# Substitutions in a helical minibinder against a bacterial hydrogenase maturation protease

The starting design was a highly charged, 65-residue minibinder with two helices. It had no reliable pose on its target, a bacterial hydrogenase maturation protease, so none of its contacts could be assigned. All structures and effects on binding were predicted, and none was measured in the laboratory.

Target: MENRLSKIFVVGIGNDYRWDDAAGRIVARRLKTGAPLSTEIFEETGEGTSLLEAWRGAEDVFLIDAVQSGAPPGTVHRIDVSTQPLPASLFRHSTHAFGIAEAVELARVLHQLPPRLIIYGIEGERFDAGVGLSPAVEKAVAEVEARLREEIIKKG

Starting binder: HDEEDEDDAERLERVEKVVERIEKVAARKLRDDDDLSPDEKEKRIKEFRRKIRRLVRRNKRKRRE

Structure prediction before any mutation:
């Protein structure tokens, strides 16, 4: 039985064929196994117009994506963009013309941000063509999965 | 003096600045994409602008309810 208008959305963002850029999608896939039915879990490429449409009406949104900020690989960032700005520089690896940072910026000026939008950024090491995760990112994926399961339970 | 009109004008200006910057960045990234044909680049830029205009127009309509 599906909950079509769930209050909690989880969106795993990335590209499975760009090494660590798969991190967010892998977290989402892991969460789909055993997740409460009240939570909707999606996988997306990170294209911003799709994100703007996807989170309409959601109360809590968790996005998971790889980032490249200069921190050590595997560093986990948790950013609540409903109360603070999202640095676009976190997503310098992105190939999207209109990505997460731009979608958040536009949603804010249009007053279309969800009441709570959390971004879990996983610092990646490799973004070239290929399949797999670097060891540090693989460990961070497990950490973010565990943290999200806890956050979802607290919201429920 | 109508404070709502002044607030609306300031908000619209901020929206226009954000939209303009986003469109410039998107166009540059699409232009630089070696995997897309010129026709596909044009189609994606046109579609992107249409989507953005729809979101902005929807926002204006909602405010005037």
């Amino acid at each position: 039985m599906e909950n079509r208008l769930s209050k909690i959305f989880v969106v795993g963002i990335g590209n499975d064929y760009r090494w660590d850029d798969a991190a967010g999608r892998i977290v989402a896939r892991r969460l789909k196994t055993g997740a409460p039915l009240s939570t909707e879990i999606f996988e997306e490429t990170g294209e911003g117009t799709s994100l703007l449409e996807a989170w309409r009406g959601a109360e809590d949104v968790f996005l998971i994506d790889a980032v490249q900020s200069g921190a050590p690989p595997g560093t986990v960032h948790r950013i609540d963009v409903s109360t603070q700005p999202l640095p676009a520089s976190l997503f310098r690896h992105s190939t999207h013309a209109f990505g997460i940072a731009e979608a958040v910026e536009l949603a804010r000026v249009l007053h279309q941000l969800p009441p709570r939008l959390i971004i879990y950024g996983i610092e990646g090491e490799r973004f070239d063509a290929g399949v797999g995760l670097s060891p540090a990112v693989e460990k961070a994926v497990a950490e973010v999965e565990a943290r999200l399961r806890e956050e979802i339970i607290k919201k429920g | 003096h109508d404070e709502e009109d002044e607030d609306d004008a300031e908000r619209l200006e901020r929206v226009e600045k954000v939209v303009e910057r986003i469109e410039k960045v998107a166009a540059r990234k699409l232009r630089d994409d070696d995997d897309l044909s010129p026709d596909e680049k044009e189609k994606r830029i046109k579609e992107f602008r249409r989507k953005i205009r729809r979101l902005v127009r929807r926002n204006k309509r909602k405010r005037r309810e």

Each trial was compared with the baseline, the best design up to that point. All substitutions were in the binder.

## Positions along both helices

Trial 1 combined I22V in helix 1 with L55G/N59Q in helix 2. With these applied, predicted binding went down, and the pose remained uncertain. Valine and glycine offer less nonpolar surface than the residues they replaced, and glycine destabilizes helices; either effect may have contributed.

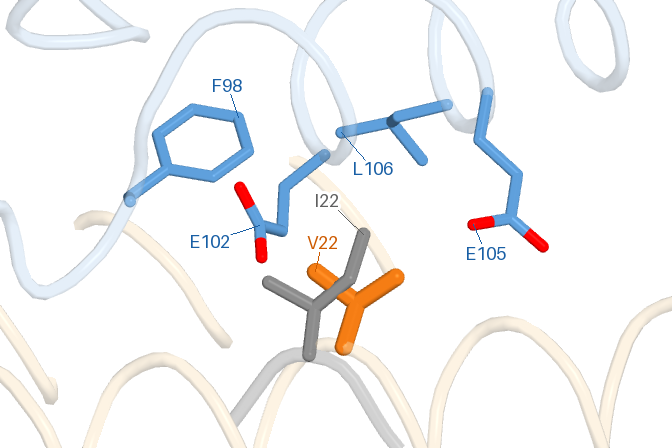
I22V near target F98, E102, E105 and L106, with the old side chain gray, the new one orange and target residues blue. The close-ups each come from a single predicted structure, whose polar contacts are dashed; the text counts only contacts that most of the models share.

Trial 2 placed F48L/K51R/R58P in helix 2. Binding was expected to be on par with the baseline's, and the variant was not kept. It did settle on the target: L48 lay against target F98, while R51 formed a salt bridge with target E47 and both touched and hydrogen-bonded to T49. P58 made no lasting contact, and proline's disruption of the helix may have offset any benefit.

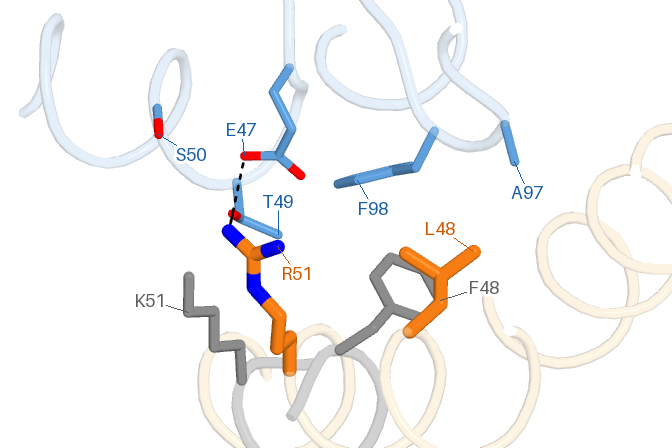
K51R and F48L beside target E47, T49, S50, A97 and F98.

Trial 3 tested R11L in helix 1 with L55Q/R58L. The modelled result was a loss of binding, with no dependable pose. Two positive charges had been removed and position 55 made polar, but the effects could not be separated.

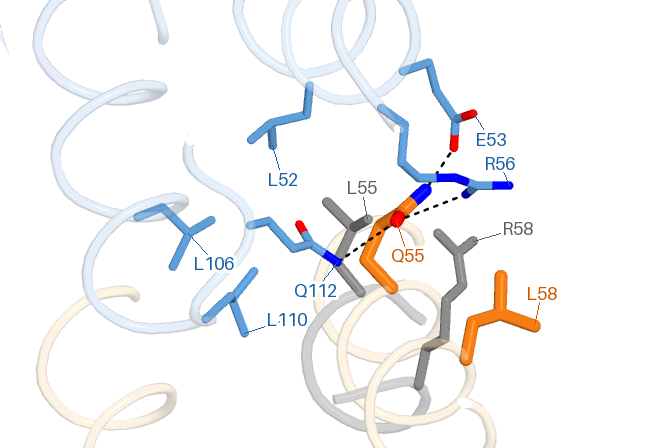
L55Q and R58L near target L52, E53, R56, L106, L110 and Q112.

Trial 4 made N59Y alone, near the end of helix 2. Compared with the baseline, it produced roughly equivalent predicted binding and was set aside. The added aromatic ring was not enough to define a pose.

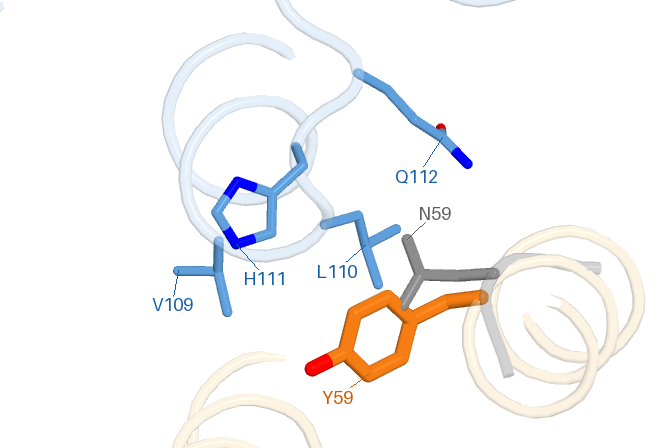
N59Y with target V109, L110, H111 and Q112.

Trial 5 paired N59Y with R21Y/V25I in helix 1. Predicted binding fell, and the placement stayed unresolved. Since N59Y alone had been neutral, the helix 1 pair was the likelier cause, perhaps through loss of the arginine's charge.

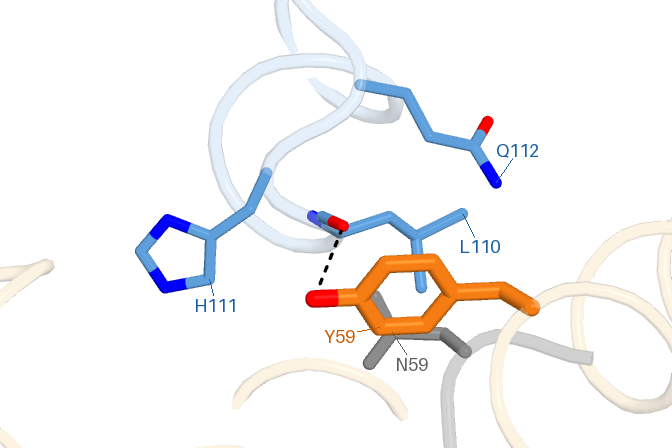
N59Y beside target L110, H111 and Q112.

Trial 6 introduced R11L/V18I/L55M, putting a flexible methionine in helix 2. If these were applied, the model indicated, binding would go down. No firm pose emerged to explain why.

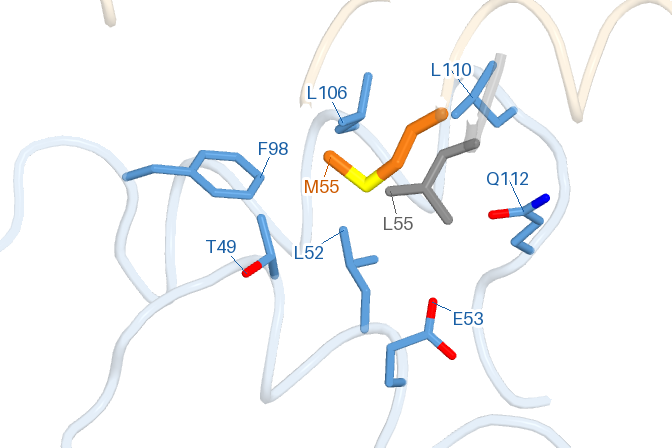
L55M among target T49, L52, E53, F98, L106, L110 and Q112.

Trial 7 joined E3P, in the N-terminal loop, to L55I/N59Y. Expected binding was about the same as the baseline's, so the starting design was retained. The variant nevertheless docked, with I55 against target T49 and L52, Y59 against target L110, and P3 lacking a stable partner. These contacts did not explain the flat outcome.

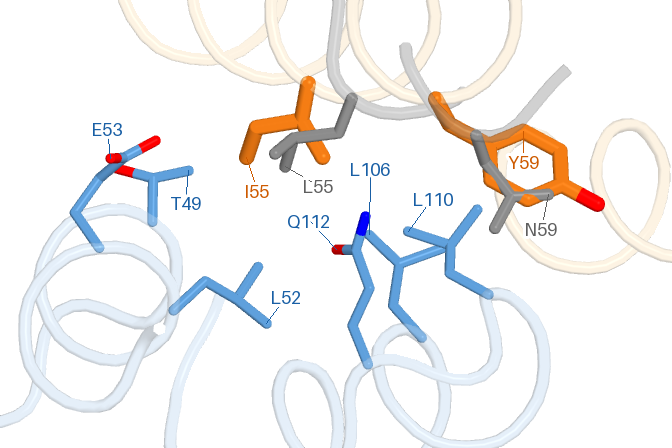
L55I and N59Y near target T49, L52, E53, L106, L110 and Q112.

## Helix 1 and accompanying helix 2 positions

Trial 8 made the single substitution K29L in helix 1. The predicted result was a loss of binding. Although no trustworthy pose was obtained, this suggested that a long, positive side chain suited the position better than a nonpolar one.

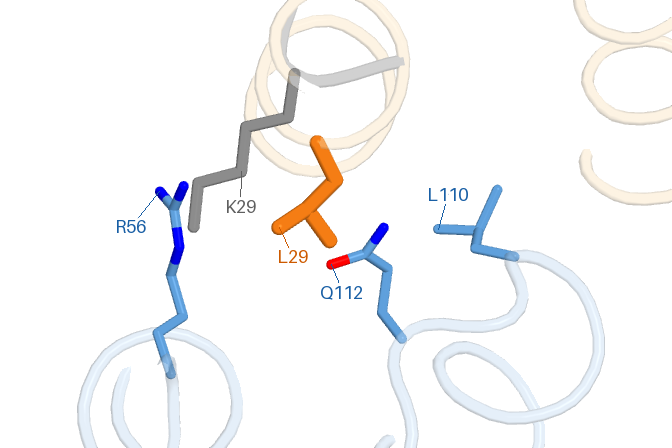
K29L with target R56, L110 and Q112, the old binder overlaid on the new pose.

Trial 9 combined R21V/A26P in helix 1 with K51M in helix 2. The variant gave looser computed binding than the baseline and no settled placement. A proline within the helix and the removal of two positive charges were both plausible causes.

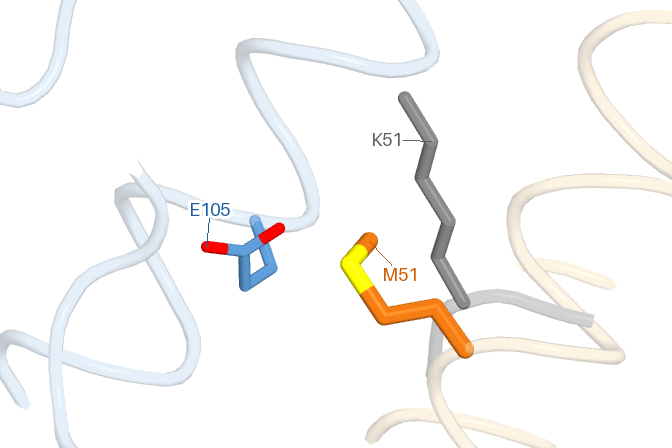
K51M near target E105, the old binder overlaid on the new pose.

Trial 10 exchanged one helix 1 residue for its isomer, I22L. Predicted binding stayed about level, and the substitution was not adopted. The pose was still undefined, so the change in branching apparently could not anchor the binder alone.

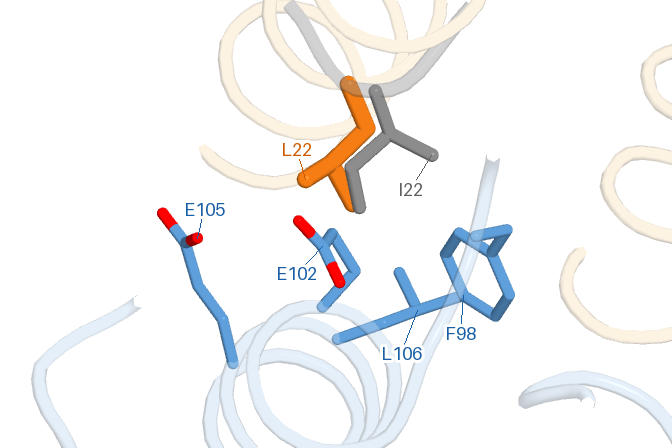
I22L with target F98, E102, E105 and L106.

Trial 11 applied R11L/A26E in helix 1 and V56A in helix 2. Modelled binding went down, again without a credible pose. Every variant containing R11L had fared worse, but it was never tested alone and could not be blamed individually.

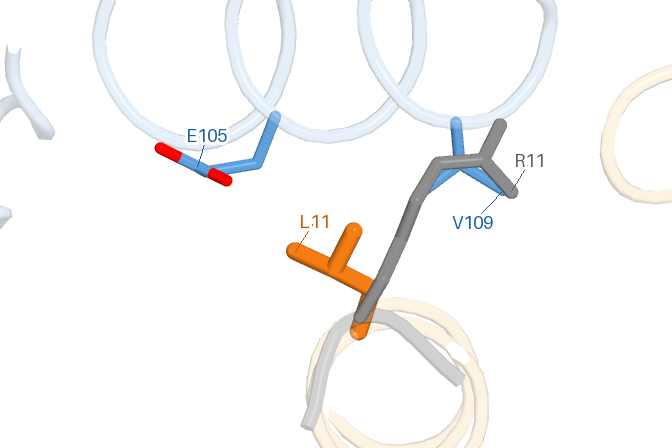
R11L near target E105 and V109, the old binder overlaid on the new pose.

## Positions 22, 48, 51 and 55

Trial 12 tested L55I alone, replacing a helix 2 leucine with no assignable partner. Binding was expected to be stronger than the baseline's, and this variant became the new baseline. The binder now had a defined pose, with I55 resting on target T49. Isoleucine's compact, β-branched shape may have fitted there better than leucine's. Glycine, glutamine and methionine had all appeared in weaker variants, though only in combinations, and trial 7 showed that isoleucine's predicted benefit could vanish alongside other substitutions.

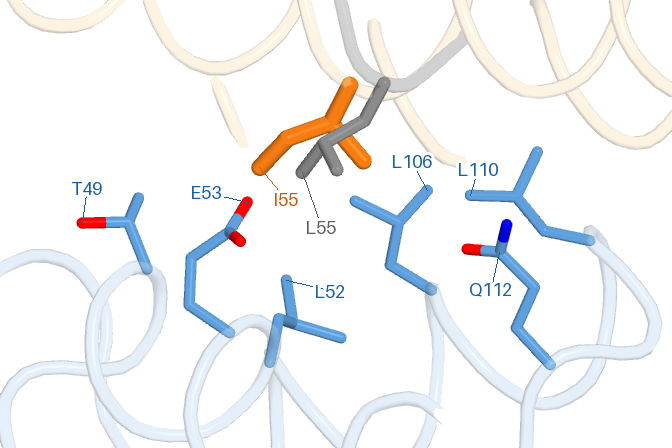
L55I among target T49, L52, E53, L106, L110 and Q112.

Trial 13 added I22L/F48I/K51R. In the baseline, I22 and F48 had both touched target F98, and K51 had lain against target T49. The modelled result was a large improvement in binding, and all three were carried forward.

L22 kept the F98 contact and also reached target E102 and L106, while I48 stayed on F98. R51 remained against T49 and gained a salt bridge to target E47. Elsewhere, binder R11 lost its contact with target H111. Better packing around the target's aromatic ring, together with the new charge pair, probably accounted for the gain. No substitution could be credited alone, since I22L by itself and K51R in another combination had been neutral in the starting design.

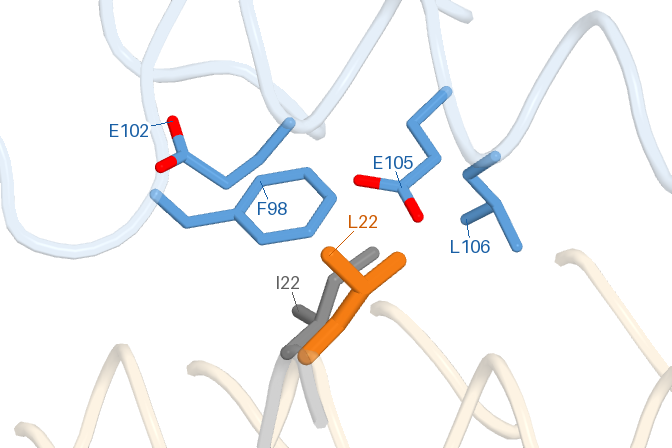
I22L beside target F98, E102, E105 and L106.

## The helix 1 face

Trial 14 made L22E, replacing the leucine that touched target F98, E102 and L106. Compared with the baseline, it produced far looser predicted binding, and the pose was no longer reliable. Glutamate would have placed a negative charge against nonpolar F98 and L106 and close to acidic E102, so the cost of burying it and charge repulsion were both likely reasons.

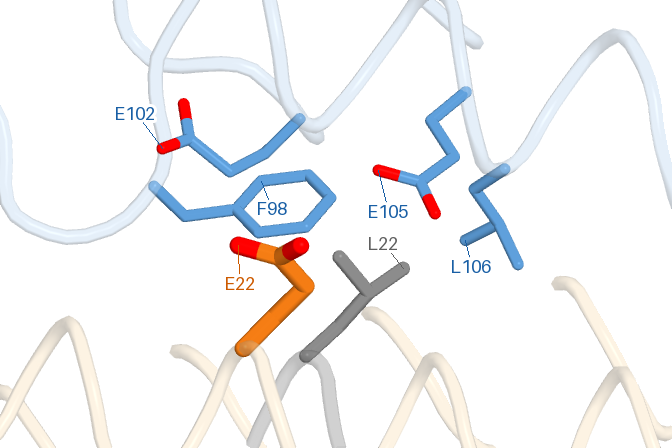
L22E with target F98, E102, E105 and L106.

Trial 15 made L30K, where the leucine had rested on A97 in a target loop. Predicted binding dropped sharply, and the binder again lost its defined placement. Alanine offers a small nonpolar surface and nothing to balance lysine's charge. The leucine may also have supported the binder's own fold.

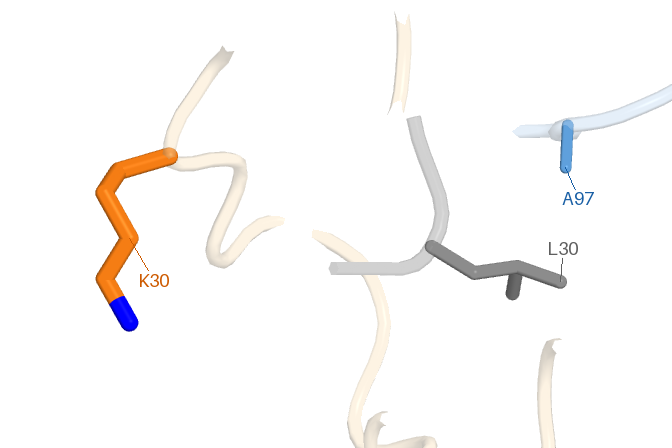
L30K near target A97, the variant overlaid on the earlier design's pose.

Trial 16 combined L12F/K29R in helix 1 with N59Y in helix 2. L12 had made no persistent target contact, while K29 had touched target A97 and formed a salt bridge with E102. N59 had contacted target L110 and Q112 and hydrogen-bonded to the L110 backbone. With the three applied, predicted binding went up, and the variant became the baseline.

R29 kept both of the lysine's interactions and added a hydrogen bond to the A97 backbone, as arginine's guanidinium group can serve several acceptors at once. Y59 lay against L110 but gave up the hydrogen bond and the Q112 contact, and F12 had no consistent target partner. The added bond from R29 was a plausible source of the gain, and a role for charge there agreed with the K29L result, but K29R was not tested in isolation.

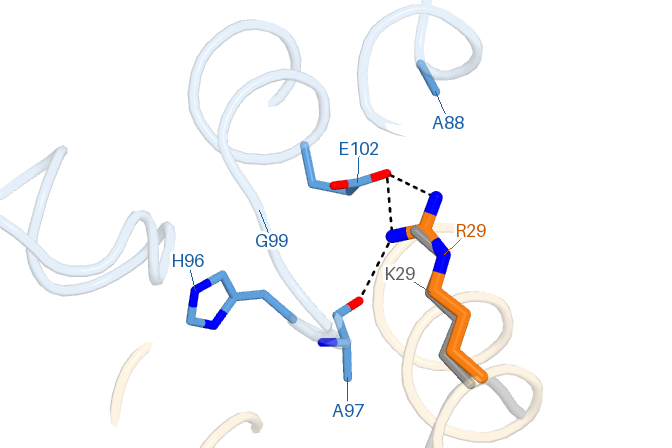
K29R with target A88, H96, A97, G99 and E102.

## The complete interface

The best design was that of trial 16, carrying L12F/I22L/K29R/F48I/K51R/L55I/N59Y. It had a confidently modelled interface and was predicted to bind far better than the start.

Final binder: HDEEDEDDAERFERVEKVVERLEKVAARRLRDDDDLSPDEKEKRIKEIRRRIRRIVRRYKRKRRE

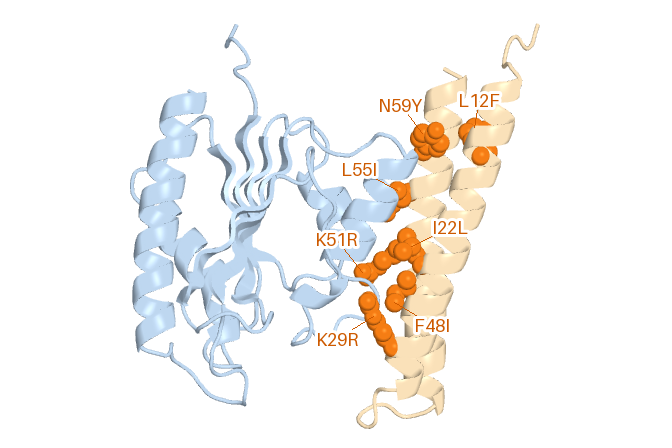
The final complex, with the target pale blue, the binder pale orange and side chains differing from the start as orange spheres.

The predictions favored a nonpolar center built around target F98, which was covered by binder L22, I48 and I52. Binder A26 and L30 rested on neighboring A97, and I55 on target T49 and L52. Along the target helix bearing E105, V109 and L110, binder R14, V15, V18 and Y59 extended the packing. Single substitutions gave the clearest support for nonpolar side chains at 22 and 30, and for isoleucine over leucine at 55.

Around this center, the favored design matched target glutamates with arginines: binder R21 with E105, R29 with E102, R51 with E47 and R58 with E53, although R58 also lay close to the like charge of target R56. The predictions argued most strongly against glutamate at binder position 22 and lysine at 30, and also against leucine at 29. Helical prolines, glycine at 55 and removal of the arginines at 11, 21 or 58 never featured in an improved variant, but were tested only in combinations.